Student: The target is a DinB family protein from Rhodobacterales: MISVDYARTMARYNAWQNGWVAKAVQSMKPADVTKDRGAFFGSIFGTLNHLLWGDQMWLSRLADMPPPAGKITTAQDTAKHCKTVAQWAADRSRTDGQIRVWADGLRPIHLRGDLTWHSAVVDGPISQSMTMCIVTMFNHQIHHRGQVHAMLTAAGVKTADTDLPFMPDTV

The starting nanobody, numbered sequentially along its chain, is: QVQLQESGGGLVQAGGSLRLSCAVSGITVSDYNMYWYRQAPGKQRELVAIIGKDGMTYYADSAKGRFTISRDNTKNTVYLQMDNLKPEDTAVYYCNAYANREDYWGQGTQVTVSS

Computed backbone of the complex, before any changes:
Amino acid sequence: MISVDYARTMARYNAWQNGWVAKAVQSMKPADVTKDRGAFFGSIFGTLNHLLWGDQMWLSRLADMPPPAGKITTAQDTAKHCKTVAQWAADRSRTDGQIRVWADGLRPIHLRGDLTWHSAVVDGPISQSMTMCIVTMFNHQIHHRGQVHAMLTAAGVKTADTDLPFMPDTV
Amino acid sequence: QVQLQESGGGLVQAGGSLRLSCAVSGITVSDYNMYWYRQAPGKQRELVAIIGKDGMTYYADSAKGRFTISRDNTKNTVYLQMDNLKPEDTAVYYCNAYANREDYWGQGTQVTVSS
């Protein structure tokens, strides 16, 4: 379904995109970042929190890394994952580095077989192919960054390039 | 039981070099991702470098090209070689690991870069 090179490329893309998003939200007033804009997770910050939480959860499953803190009952609980933009930016940077190190360490044999985890939705184990899980993590990133991009542009905030072919070789 | 102990900090002139060490006990450094962070006064603690259990490395933009993370598995020690130091690198530097479902931090070592 995918190659190791796919995962490495998407890990670079994730960090590249999060870099300009972090600069953008750090330059905004806290009230504008937390303002309810009618998004599924309410605000820019709520969406960024959910996205970060999702990446940390997938890394805990894929790479035996720290799971996100706290008990989550619903998806909406994840919108409050970090309390401040500064905390979010620090945790986002750590998580992007972890995704890069994990992806750089992948070998083709790691893409075989299934990943099994506990699903609260079905109250039991769920299994899915390893490559499906990896693709899901990267697709989830793009999905929610798209929501953030829309809210940033609606708020008059300048955004950066999002097209993968324009990613610098140096990132 | 897990302990991280940083050393090697000090005062250095801009353009100089320092090598930080993180002596680790209670875990084997090659089994975990190991991290260097730094914190300047009044600033958020920020990631500097990662060395993964597979030996893959990652550097924050501020460190890339100037700093090198490494480890010596026989001494159970992680290193941060810092070259071409700048006044902006002045901070307390921390070693970190996540193991046994807990974050472990060293006490930190002060690095001061004078102009």

Tutor: All structures and binding effects here are computed rather than measured, so they may be mistaken.

Student: What does I50Y do? The binder's I50, in CDR2, rests against target G97, Q98 and V101.

Tutor: It is predicted to be very harmful compared with the starting design, our template, and leaves no reliable binding pose. Tyrosine is probably too bulky to fit so close to the target helix.

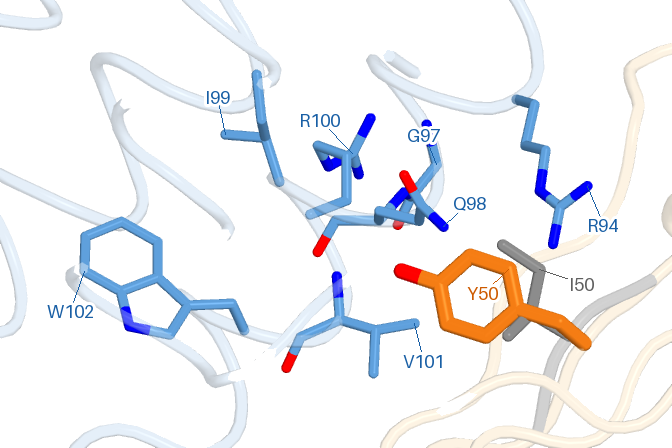
I50Y near target G97, Q98 and V101, with the old side chain gray, the new one orange and target residues blue. Only one of the repeated predictions is pictured each time, with dashes for its possible hydrogen bonds; the discussion ignores those that don't recur across predictions.

Student: And D103N? In CDR3, binder D103 forms a salt bridge with target R94.

Tutor: That is computed to be strongly unfavorable, with no dependable pose. Asparagine has a similar shape but no charge, which suggests that this template relies on the attraction to the arginine.

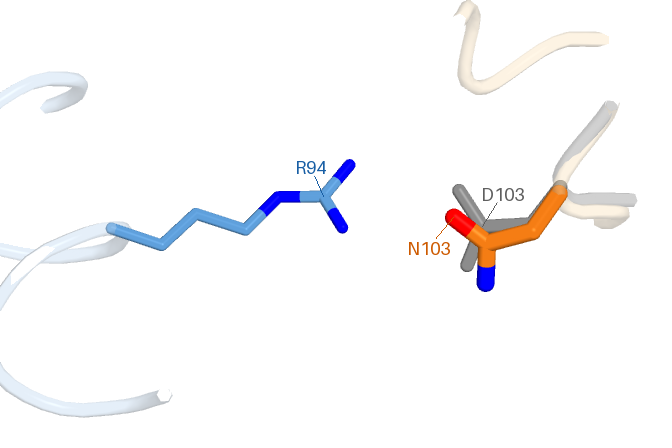
D103N beside target R94.

Student: How about G52R+D54N+Y98F+D103E? In CDR2, G52 and D54 graze target V101 and G105, respectively. In CDR3, Y98 lies against target M65 and P66, and D103 pairs with target R94.

Tutor: The set is predicted to destabilize the complex greatly, and its placement becomes uncertain. Glutamate keeps the charge at binder position 103, but its longer reach or any of the other mutations could be responsible.

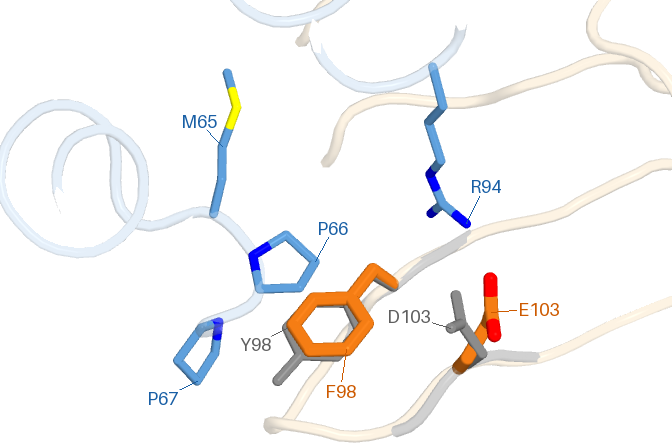
Y98F and D103E with target M65, P66 and R94.

Student: What about I50S, at the isoleucine covering target G97, Q98 and V101?

Tutor: It is predicted to be very harmful, and no clear pose emerges. Small, polar serine probably gives up the hydrophobic contact. Together with the tyrosine result, this suggests the site needs a closely fitting nonpolar side chain.

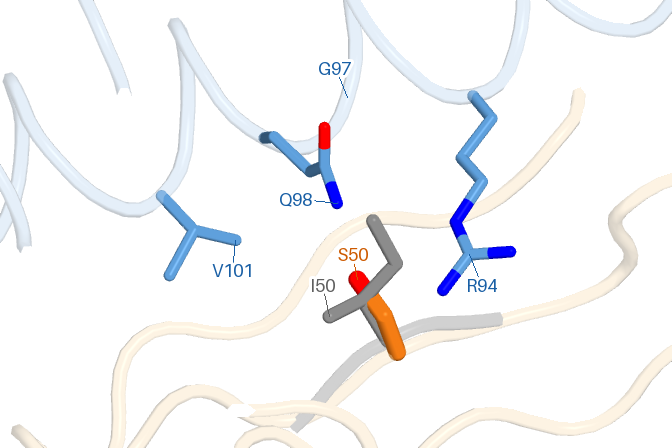
I50S facing target G97, Q98 and V101.

Student: Next is N33L+I50T+G52L+D54S. Besides I50 on the helix, it replaces CDR1's N33, which brushes target M65, and G52 and D54, which brush target V101 and G105.

Tutor: This variant is computed to be highly unfavorable and lacks a trustworthy pose. Losing the isoleucine is a plausible cause, though nothing separates it from the other mutations.

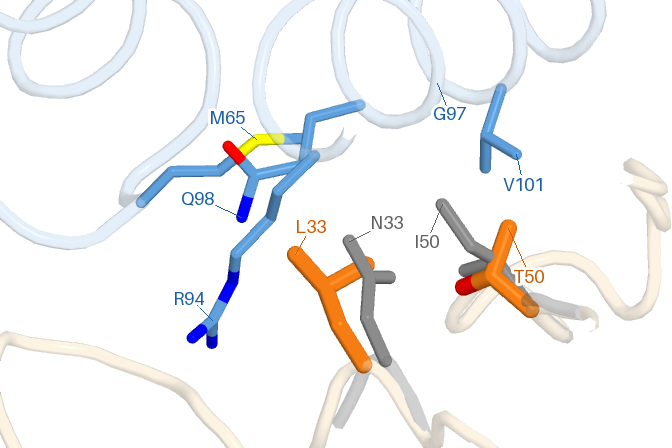
I50T and N33L with target M65, G97, Q98 and V101.

Student: What happens with Y35W+I50L+G52I+Y58N? CDR1's Y35 hydrogen-bonds to target Q98, and CDR2's Y58 leans on target G97 and R100. I50 and G52 both meet target V101.

Tutor: A large destabilization is predicted, with no settled pose. Much of the surface facing the helix changes at once, so we cannot tell whether leucine alone could stand in for isoleucine.

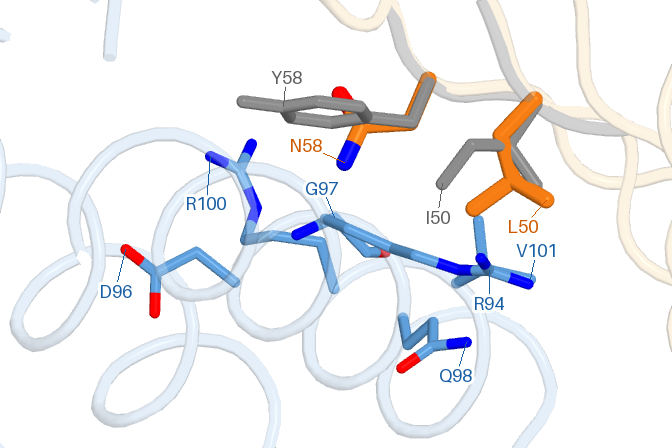
I50L and Y58N near target G97, R100 and V101.

Student: And Y98H, at the binder tyrosine lying on target M65 and P66?

Tutor: It is predicted to be very harmful, again without a reliable pose. Histidine may cover that nonpolar loop patch less well while offering no well-placed hydrogen bond in return.

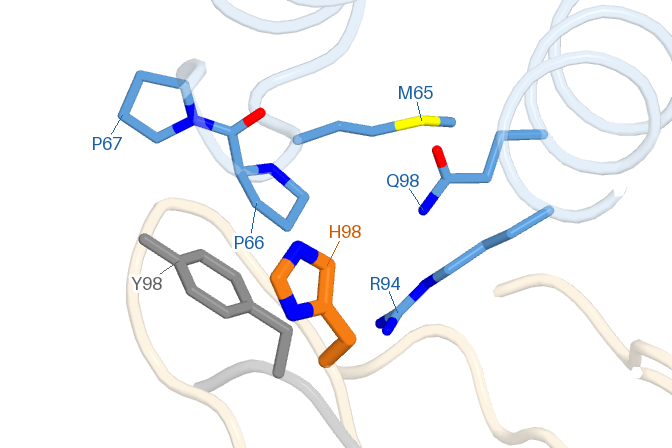
Y98H beside target M65 and P66.

Student: What about N100G? This CDR3 asparagine makes no lasting contact with the target.

Tutor: The mutation is computed to be strongly unfavorable, and the pose is no longer well defined. Contacts don't explain that, but glycine here might make the loop too flexible.

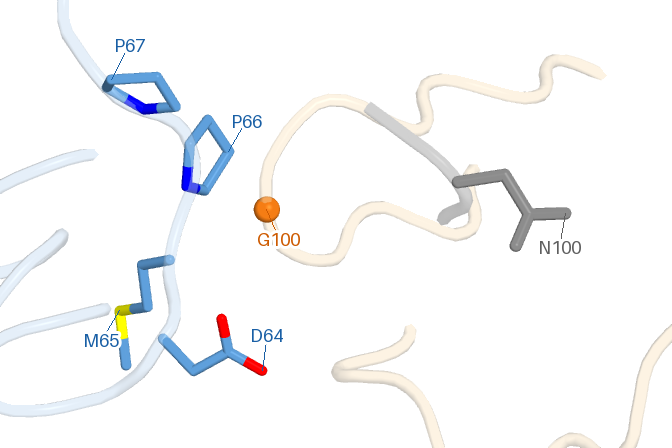
N100G near target D64, M65 and P66.

Student: How does K53R fare? K53, in CDR2, has no regular target contact either.

Tutor: It is predicted to be harmful, though less severely, and gives no convincing pose. The charge is unchanged, and the contacts offer no explanation.

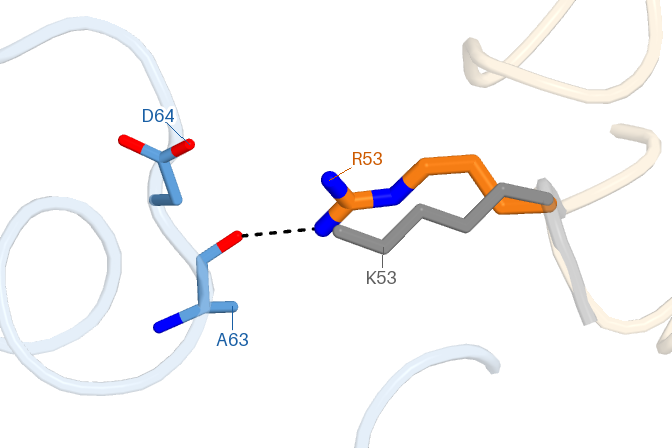
K53R near target A63 and D64.

Student: And N33D, where the binder's asparagine just reaches target M65?

Tutor: This is predicted to stabilize the complex, and it becomes the template. D33 still only grazes the methionine, while binder Q44 gains contact with target Q87 and binder D54 settles against target G105. The benefit may come from a small shift in how the nanobody sits.

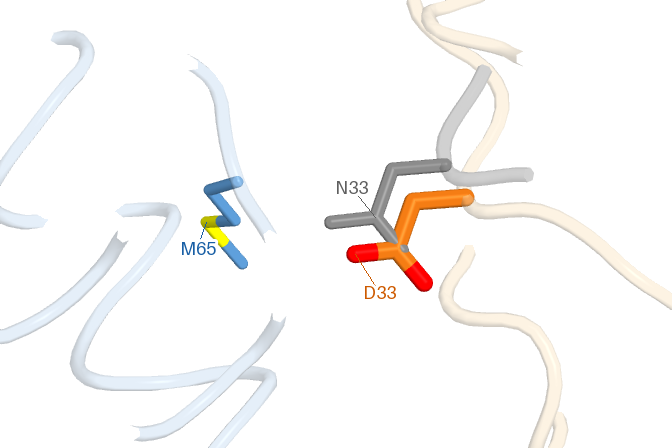
N33D beside target M65.

Student: What about D54S+M56A+Y98Q+N100S? In CDR2, D54 and M56 rest on target G105 and D104, respectively. In CDR3, Y98 covers target M65 and P66, and N100 has no stable contact.

Tutor: Together they are predicted to be helpful, and the template takes up the whole set. Binder S54 and A56 touch the target only lightly. Binder Q98 keeps the contact with target P66 and hydrogen-bonds to target Q98. Binder S100 hydrogen-bonds to target D64, and their backbones bond as well. These polar links plausibly outweigh the lost packing, but no single mutation can take the credit.

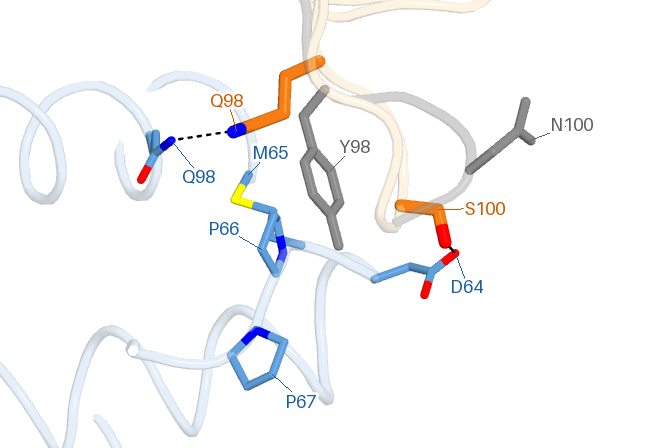
Y98Q and N100S with target D64, M65, P66 and Q98.

Student: Then G52S+Q98Y? Binder G52 skims target V101, while binder Q98 touches target P66 and bonds to target Q98.

Tutor: The pair is computed to be highly unfavorable. Binder S52 presses on target V101, and Y98 lies on target M65 and P66 and bonds to the backbone of target D64. Binder R101 also gains a salt bridge with that aspartate. However, the bond between the glutamines is gone, as is binder S100's backbone bond. Those losses may matter more than the gains, or the serine may crowd the helix.

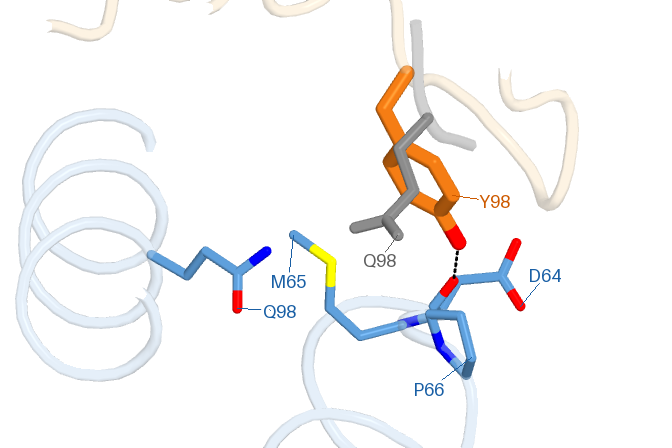
Q98Y with target D64, M65, P66 and Q98.

Student: What does G52Y do, at that same glycine next to target V101?

Tutor: It is predicted to destabilize the complex severely, leaving no credible pose. There is probably too little room for a ring. Every variant replacing this glycine has fared badly, although only this one isolates the position.

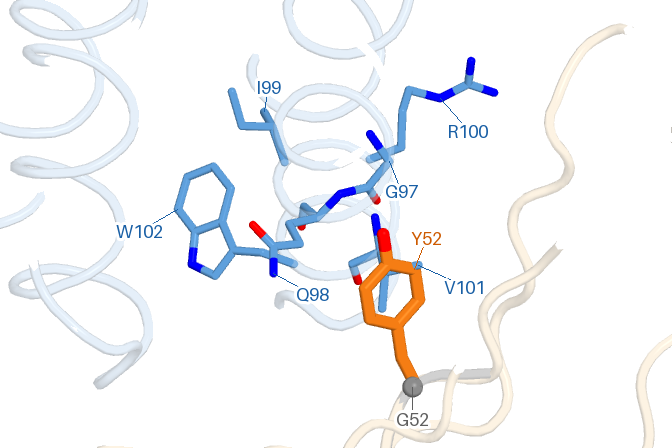
G52Y near target G97, Q98 and V101.

Student: And Y35S? The binder's tyrosine lies against target Q98 and hydrogen-bonds to it.

Tutor: The prediction is that it is very harmful. S35 makes no persistent target contact. Serine keeps a hydroxyl, but apparently the ring is needed both to pack and to carry that hydroxyl within reach.

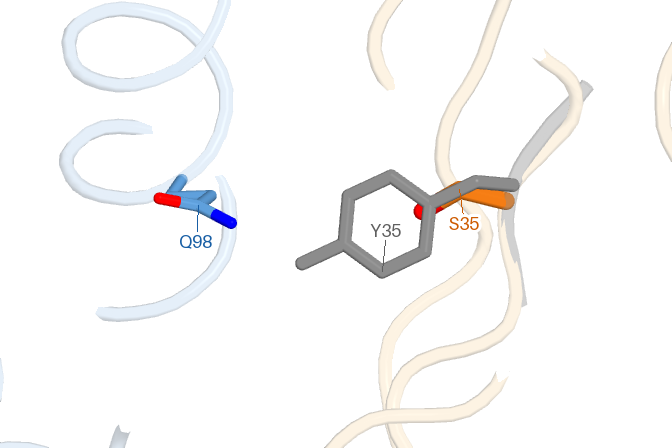
Y35S facing target Q98.

Student: How about D33E+T57N+Y58S+A99S? Binder D33, T57 and A99 lightly touch target M65, V101 and D64, respectively, and Y58 rests on target G97 and R100.

Tutor: This is computed to be unfavorable. Binder E33 sits more firmly on target M65, N57 and S99 make only glancing contacts, and binder K53 gains a salt bridge with target D64. But S58 keeps only target G97, and binder K64 comes near the similarly charged target R100. Lost aromatic packing and charge repulsion could both contribute.

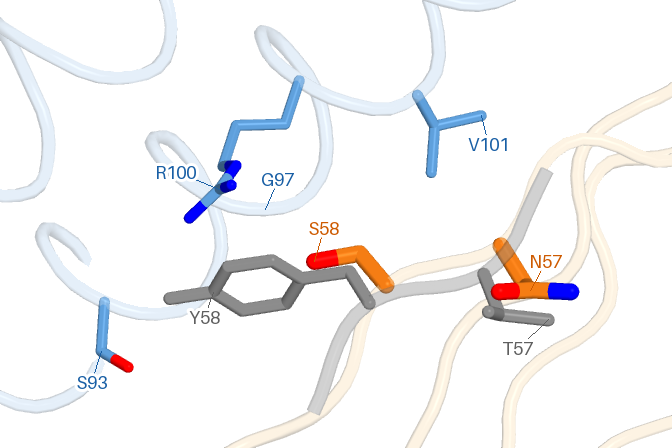
Y58S and T57N with target G97, R100 and V101.

Student: What about E102G? This CDR3 glutamate has no consistent target contact.

Tutor: It is predicted to be helpful and joins the template. The glycine makes no steady contact either, but binder A56 now nestles against target D104, and binder S100 against target D64. The effect seems indirect, perhaps through loop shape or the removal of a negative charge.

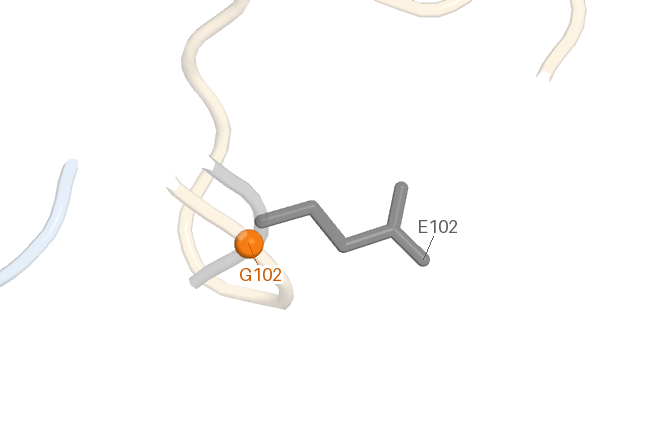
E102G, with no target residue close enough to be drawn.

Student: And N96Q+A99N, both in CDR3? N96 has no steady partner, and A99 brushes target D64, M65 and P66.

Tutor: The pair is computed to be favorable and is carried forward. Binder Q96 hydrogen-bonds to target R94, probably thanks to its extra length, while N99 keeps the same light contacts. Binder D33 closes in on target M65, Y35 meets target R94, and Q44 bonds to the backbone of target A86. The bond to the arginine is a likely contributor, but neither mutation appears alone.

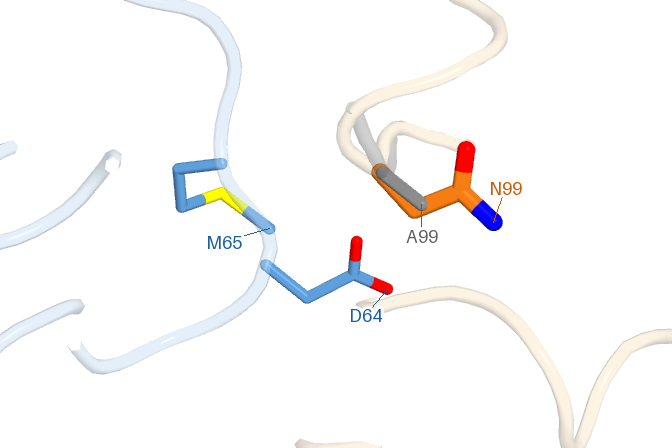
A99N beside target D64 and M65.

Student: Which design is best overall?

Tutor: That last variant, which carries N33D+D54S+M56A+N96Q+Y98Q+A99N+N100S+E102G. It is predicted to bind far better than the starting design, with a confidently modelled interface.

Its sequence is: QVQLQESGGGLVQAGGSLRLSCAVSGITVSDYDMYWYRQAPGKQRELVAIIGKSGATYYADSAKGRFTISRDNTKNTVYLQMDNLKPEDTAVYYCQAQNSRGDYWGQGTQVTVSS

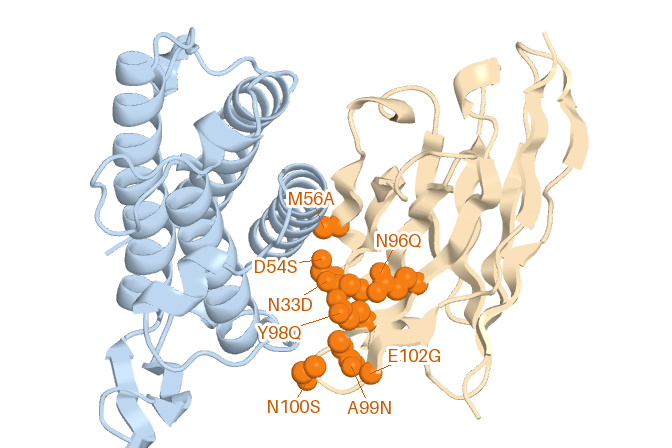
The whole final complex, with the target pale blue, the binder pale orange and side chains that differ from the start as orange spheres.

Student: So what does this target want from a binder?

Tutor: The predictions favor a close fit along the target helix from R94 to V101. That means isoleucine at binder position 50, glycine at 52, and tyrosines at 35, against target Q98, and probably at 58, against target G97 and R100.

They also favor polar partners for target R94. In the final model, binder Y37, Q96 and Q98 all hydrogen-bond to it. Binder D103's salt bridge is no longer among the final contacts, though neutralizing it in the starting design is predicted to be very harmful.

At the target loop, D64 pairs with binder S100 through hydrogen bonds and with K53 through a salt bridge, while binder D33 and Q98 rest on target M65 and P66.

On the binder, the predictions argue against bulk at 50 or 52, serine at 35 or 50, histidine at 98 and arginine at 53. Avoid treating CDR3 residues without contacts as interchangeable, too: glycine is computed to be favorable at 102 but strongly unfavorable at 100.